Mutational analysis of a nanobody designed against an inorganic diphosphatase

The target was an inorganic diphosphatase from Myxococcota: MDRRVEVVVEVPRFSPVKRGPSGAVEFISPLPAPFNYGSIPGTLAEDGEPRDVLLLGPRLPRGARGSGLVLGVVRFLDAGVPDPKVIAGERLGAFDRAQLEAFFHVYALAKRLAGRRPTRYEGFVAARDFAHIDALRL

The starting nanobody, numbered sequentially rather than by an antibody scheme, was: EVQLVESGGGLVQPGGSLRLSCTASGMTFSIKAMGWYRQAPGNQRELAATIFNSGSTIYADSVKGRFTISRDKNTVYLQMNSLKPEDTAVYYCHLMEKLSPFWSLHYWGQGTQVTVSS

Computed backbone of the complex, before any changes:
Amino acid sequence: MDRRVEVVVEVPRFSPVKRGPSGAVEFISPLPAPFNYGSIPGTLAEDGEPRDVLLLGPRLPRGARGSGLVLGVVRFLDAGVPDPKVIAGERLGAFDRAQLEAFFHVYALAKRLAGRRPTRYEGFVAARDFAHIDALRL
Amino acid sequence: EVQLVESGGGLVQPGGSLRLSCTASGMTFSIKAMGWYRQAPGNQRELAATIFNSGSTIYADSVKGRFTISRDKNTVYLQMNSLKPEDTAVYYCHLMEKLSPFWSLHYWGQGTQVTVSS
């Protein structure tokens, strides 16, 4: 099942800076990500906010609207709490897959070193193989 | 430093009720979520219930309709009704602060034992 989603970019690819609604710096990430981070407008995640998504491809500026196909879900365990991440883009090539996996492995290691355990990357599940894809409310 | 103080556990017969509470203090950032996880011997810690700042809630399928989570400021409650032996576990209070998309802070209480036995 191929689903294309619109993404409002909140944190551009490789940007360490997160800004709040007013534009003020809200946080400086110690690990810039090799993808754009944003949300899918019009969706409602379990926390009452739009569904978060990681958008592969070229860097987009904060506030830009990008799009991509839902490619799958990164399975991630964060201090004992499952934290799945939706991945969107045009395709997940071997290089993109390697960057994604490397990022999440380093991210998990950093959290374990900070005493946040158990924390680990648990793999990527492609959209056609994800049994609960409709739970993403896309 | 964040501290979570739990209370309300104990021993009950099947069909009984317990109310857990947990009060948080020492937060540096705004609380994003509070909740309860449980761990039976030999099992992984698993979600029982979470309540978000928005008021949205999540329940494990095994407790839906029997457990109710609620929050008042920095205190979270778990009302557990129609308890079953399968609910026997250590229940851990959980608090999440979120600093960035990839840097969440999770805090755990010391746990309170809930035992349901006939």

All structures and all changes in binding described here were computed, not measured.

The first variant changed the binder's CDR3 loop, with L to Y at position 105 and Y to Q at position 107. Both original residues only grazed target R116. So edited, the binder was predicted to bind less strongly. It could not be placed reliably on the target, leaving the loss unexplained, and the starting design remained the parent sequence.

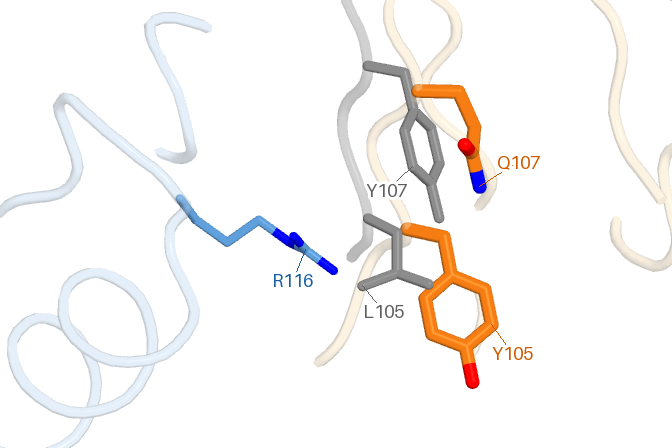
L to Y at position 105 and Y to Q at position 107 near target R116, with old side chains gray, new ones orange and target residues blue. These views use one predicted model apiece and draw its polar contacts as dashes; the text counts only contacts that most of the models share.

In CDR2, F to L at position 52 was paired with S to E at position 56. Binder F52 had packed against target E46 and D47, and S56 against D47. With these mutations, modelled binding was poorer. No dependable pose emerged, but a glutamate may have been repelled by this acidic loop.

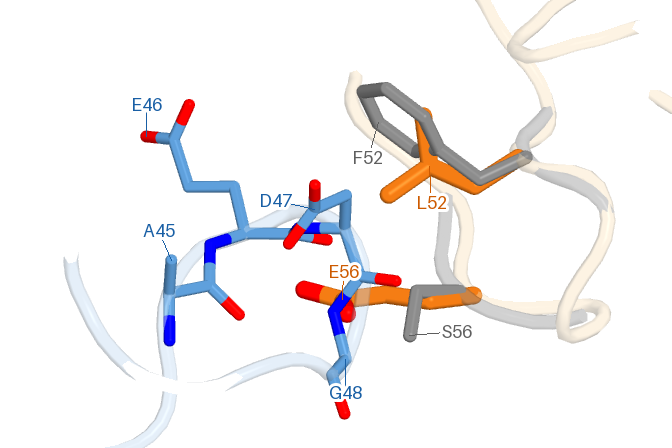
F to L at position 52 and S to E at position 56, overlaid on the parent pose beside target E46 and D47.

Another variant combined P to L at position 101 with W to Y at position 103. Binder P101 had contacted target V11, K18, Y37 and K85, while W103 lay against target F27, P30, Y107, A110 and K111. The pair appeared unfavorable to predicted binding. The geometry was uncertain, although leucine may have been too bulky for the proline's site.

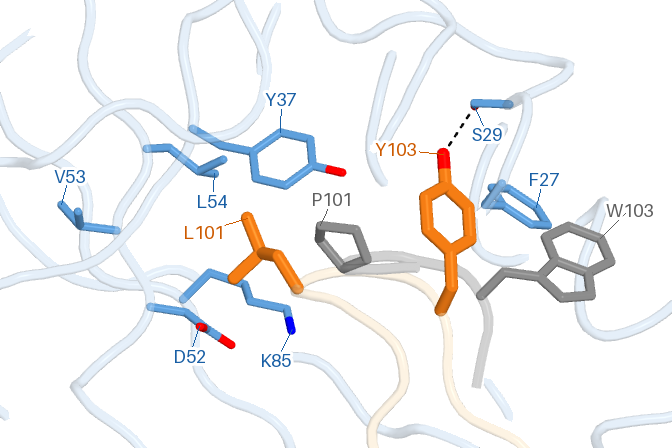
P to L at position 101 and W to Y at position 103, with target F27, Y37, D52 and K85.

Next came L to I at position 99 and Y to V at position 107. The leucine had rested on target F27, and the tyrosine had brushed target R116. This binder was expected to bind less strongly. The model gave no trustworthy contacts to explain why.

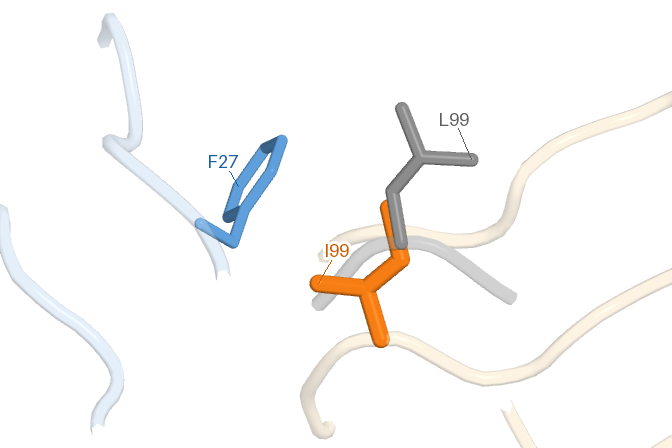
L to I at position 99 beside target F27.

The mutations I to H at position 58 and H to K at position 106 replaced an isoleucine touching target E46 and a histidine touching target D78, A79, V81 and R116. Binding was predicted to be poorer. Although lysine might seem suited to a nearby aspartate, there was no reliable pose to support such a pairing.

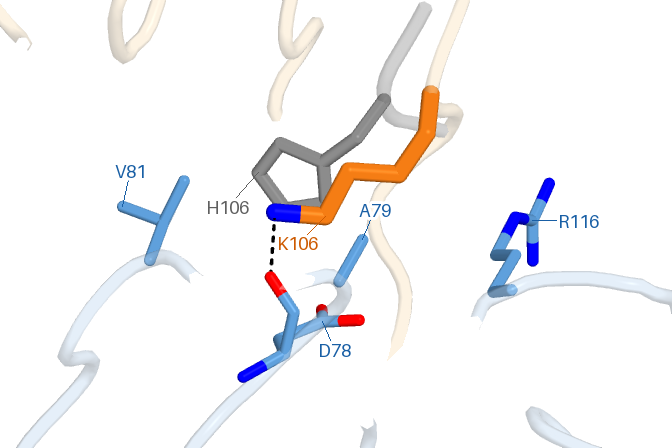
H to K at position 106, with target D78, A79, V81 and R116.

F to L at position 102 was then combined with W to Y at position 103. Binder F102 had occupied a hydrophobic pocket of target F35, Y37, L54, F103 and Y107, with the tryptophan alongside on target F27 and Y107. The pair appeared highly favorable to predicted binding, and this variant became the parent sequence. In a shifted pose, L102 packed against target F35, Y37, F103 and F104, while binder Y103 hydrogen-bonded to target S29 and the L31 backbone. Binder S30 gained a hydrogen bond to target E49, and binder K32 traded a salt bridge with target D47 for one with D83. The smaller side chains may have seated the loop better, with the tyrosine hydroxyl anchoring it. Tyrosine was no guarantee of improvement, however, having fared worse alongside L101.

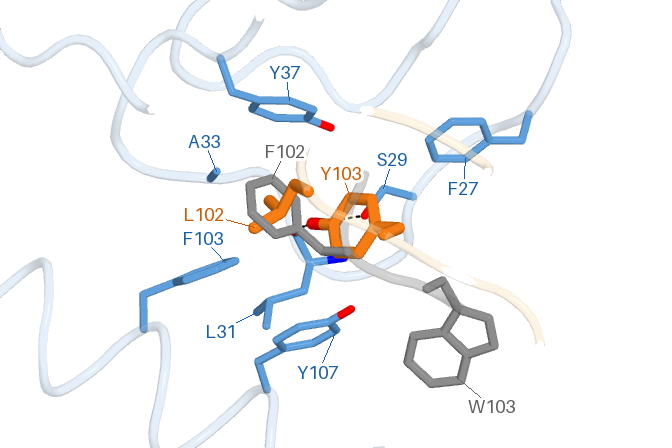
F to L at position 102 and W to Y at position 103, with target S29, L31, Y37 and F103.

The next variant carried P to L at position 101, L to F at position 102 and Y to F at position 103. In the parent sequence, P101 lay against target E10, Y37, G38 and D52, L102 filled the pocket, and Y103 bonded to target S29 and L31. The edited binder was predicted to bind far less strongly. Its placement was unresolved, but crowding at positions 101 and 102 and loss of the hydroxyl were plausible causes.

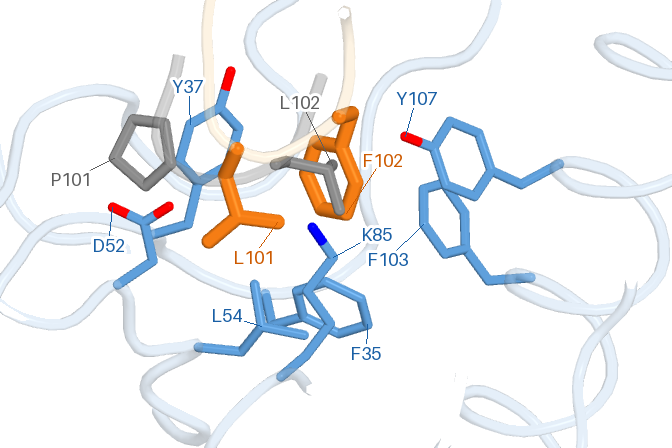
L to F at position 102 and P to L at position 101, with target F35, Y37, D52 and F103.

L to Y at position 99, L to Y at position 102 and S to D at position 104 were made together. The leucines had contacted target F27 and the pocket, respectively, and the serine backbone had bonded to target K111. Computed binding was much poorer. No credible pose was obtained, though a larger, more polar residue may have suited the pocket badly.

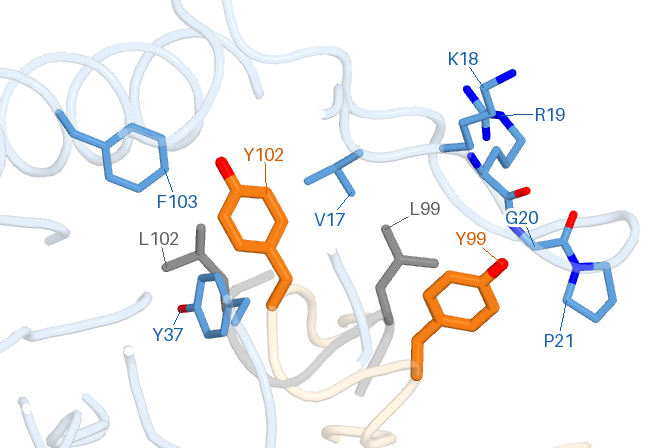
L to Y at positions 99 and 102, with target K18, P21, Y37 and F103.

L to Y at position 99 was also tested with S to F at position 104 and H to I at position 106. The original residues had touched target F27, K111 and the D78 region, respectively. The combination appeared strongly unfavorable to predicted binding. The new contacts could not be established, but isoleucine's side chain could not have reproduced the histidine's hydrogen bond to target D78.

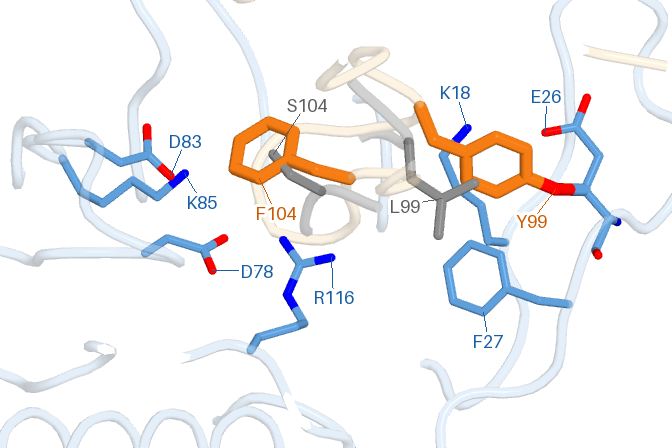
L to Y at position 99 and S to F at position 104, with target K18, F27, D78 and R116.

A further variant introduced S to L at position 30, K to L at position 98 and P to E at position 101. Binder S30 had hydrogen-bonded to target E49, K98 had formed salt bridges with target D47, E49 and D52, and P101 had adjoined target E10 and D52. This binder was expected to bind much more weakly. It had no well-defined pose, and removing a positive charge while adding a negative one probably conflicted with the acidic surface.

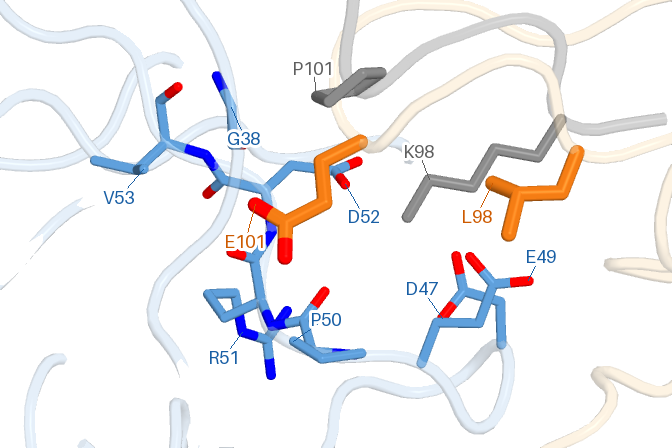
P to E at position 101 and K to L at position 98, overlaid on the parent pose near target D47, E49 and D52.

S to K at position 30, S to E at position 54 and L to G at position 102 altered residues that had contacted target E49, E46 and the pocket, respectively. Binding was predicted to be far poorer. Binder K30 formed a salt bridge with target E49, but K98 lost its own. The new glutamate stayed against target E46, and G102 made only backbone hydrogen bonds, to target D52 and Y107. An emptied pocket and neighboring like charges probably outweighed the new ion pair.

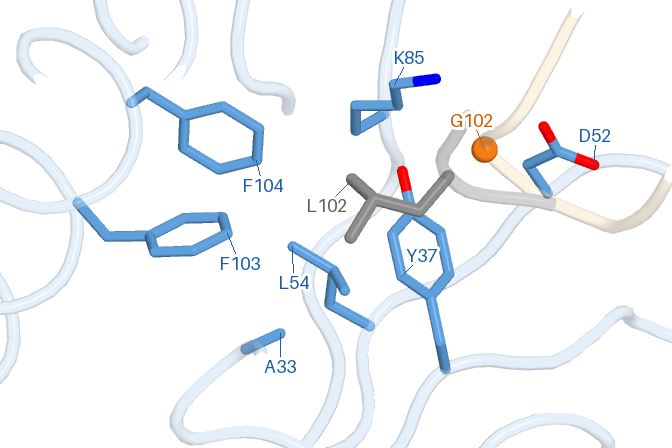
L to G at position 102, with target Y37, L54, F103 and F104.

N to T at position 53 was combined with S to Y at position 100 and P to Q at position 101. Binder N53 had bonded to the target D47 backbone, S100 had touched target K18 and F27, and the P101 backbone had bonded to target K85. In the model, these mutations were highly unfavorable to binding. Y100 additionally reached target V11, but both hydrogen bonds disappeared, and Q101 lacked the proline's contacts with target E10 and G38. The larger residues may have unseated this stretch of the loop.

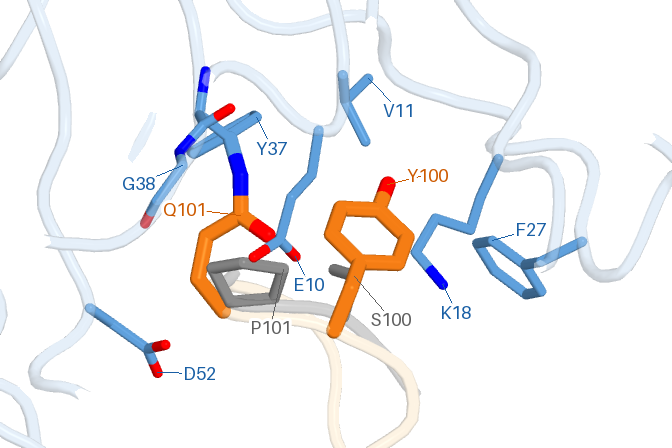
P to Q at position 101 and S to Y at position 100, with target E10, V11, K18 and Y37.

I to Y at position 31 and L to V at position 99 replaced one residue that skimmed target D47 and another that rested on target F27. The resulting binder was predicted to bind far less strongly. Both contacts persisted, and the V99 backbone bonded to target K18, but binder S30 and K98 lost their bonds to target E49. These modest changes did not readily explain so large a decrease.

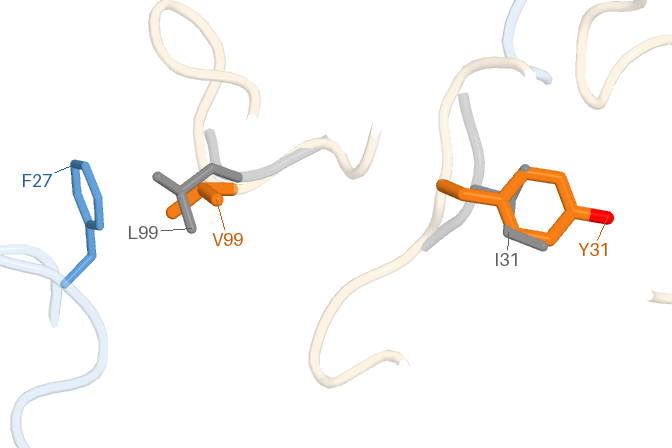
L to V at position 99 and I to Y at position 31, with target F27.

S to T at position 54 was paired with Y to F at position 103. The serine had hydrogen-bonded to target E46, and the tyrosine to target S29 and L31. With this pair, computed binding was poorer. Threonine preserved the serine's interactions, whereas phenylalanine still packed on target F27 and Y107 but lost both hydrogen bonds. The missing hydroxyl was the likelier cause, although it was not tested alone.

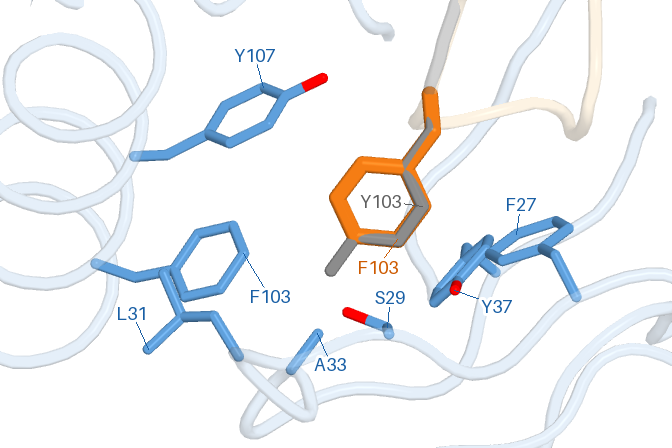
Y to F at position 103, with target F27, S29, L31 and Y107.

Another variant carried K to H at position 32, S to N at position 56 and H to N at position 106. Binder K32 had paired with target D52 and D83 but lay near the like-charged target K85. S56 had scarcely reached target E46, and H106 had bonded to target D78. The set appeared favorable to predicted binding and was carried into the parent sequence. H32 hydrogen-bonded to target D47, N56 to the target E46 backbone, and N106 to the target D78 backbone and R116. Binder F52, S54 and I58 also regained contacts with the acidic loop, while S30 lost its bond to target E49. Closer CDR2 engagement and relief of repulsion may both have contributed.

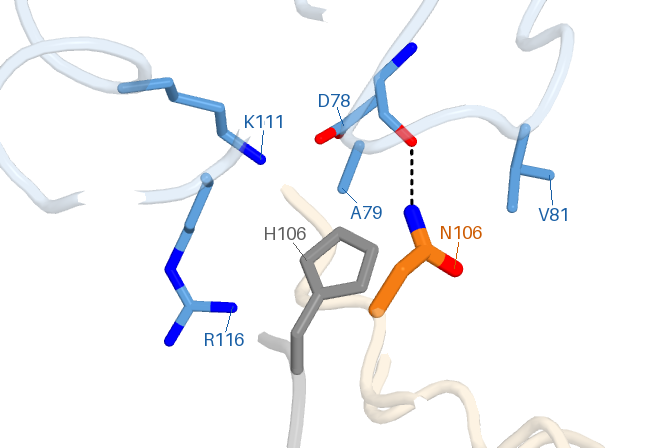
H to N at position 106, with target D78, V81 and R116.

F to S at position 52 and S to G at position 104 followed. The phenylalanine had covered target E46 and D47, and the serine backbone had bonded to target K111. So edited, the binder was expected to bind much less strongly. G104 kept that bond, but S52 instead contacted target G48 and E49, and binder S54 and N56 lost hydrogen bonds to the acidic loop. The aromatic ring may have held CDR2 in position, and glycine may also have loosened CDR3.

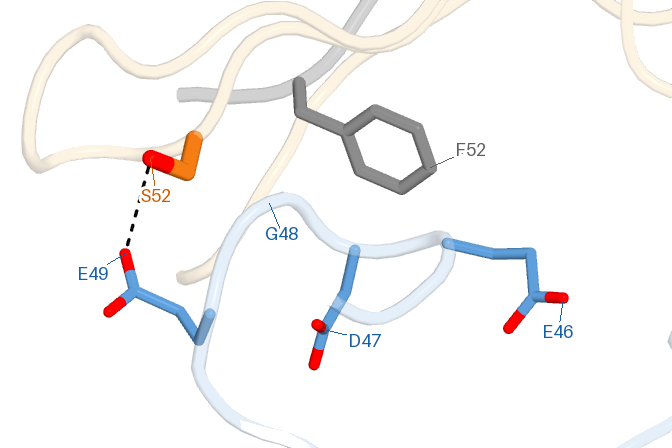
F to S at position 52, with target E46, D47, G48 and E49.

F to Y at position 29 was combined with P to S at position 101. Binder F29 had no persistent target contact, while P101 sat against target E10, Y37, G38 and D52. Binding was predicted to be better, and both mutations were retained. Y29 only grazed target E26 and F27. S101 kept the backbone bond to target K85 and added hydrogen bonds to target E10 and the G38 backbone, while the binder L99 backbone bonded to target K18. Serine probably satisfied this polar site without the bulk of leucine, glutamate or glutamine, although its effect was not isolated.

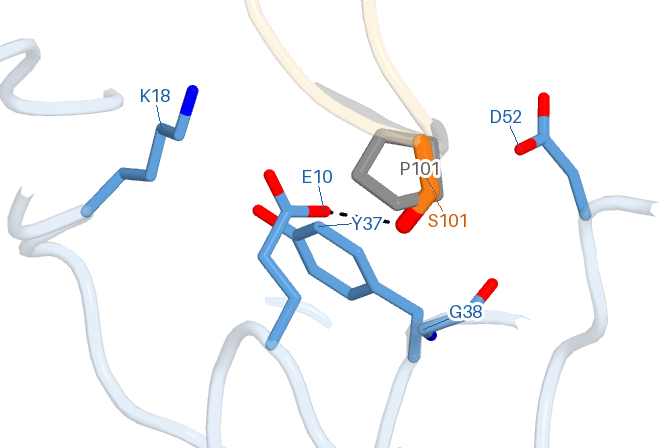
P to S at position 101, with target E10, K18, G38 and D52.

This variant was the best overall, with predicted binding far better than that of the starting design. Its sequence was: EVQLVESGGGLVQPGGSLRLSCTASGMTYSIHAMGWYRQAPGNQRELAATIFNSGNTIYADSVKGRFTISRDKNTVYLQMNSLKPEDTAVYYCHLMEKLSSLYSLNYWGQGTQVTVSS

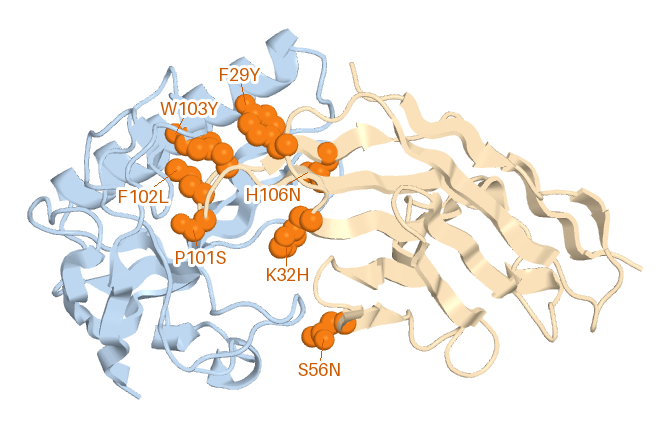
The final complex, with the target pale blue, the binder pale orange and side chains differing from the start shown as orange spheres.

Taken together, the predictions favored an interface carried by binder positions 98 to 103. They preferred lysine at 98 against target D47 and D52, leucine at 99 on target F27, and small polar residues at 100 and 101. They also favored a medium-sized aliphatic residue at 102 in the hydrophobic pocket, and tyrosine at 103 for both packing and hydrogen bonding. Around this core, the preferred binder had an aromatic ring at 52 and hydrogen-bonding side chains at 32, 54, 56 and 106. The predictions disfavored added negative charge facing the acidic surface, bulky residues at 101, emptying or overfilling the pocket at 102, and removing the hydroxyl at 103. Because every variant carried several mutations, these preferences for individual positions remained inferences.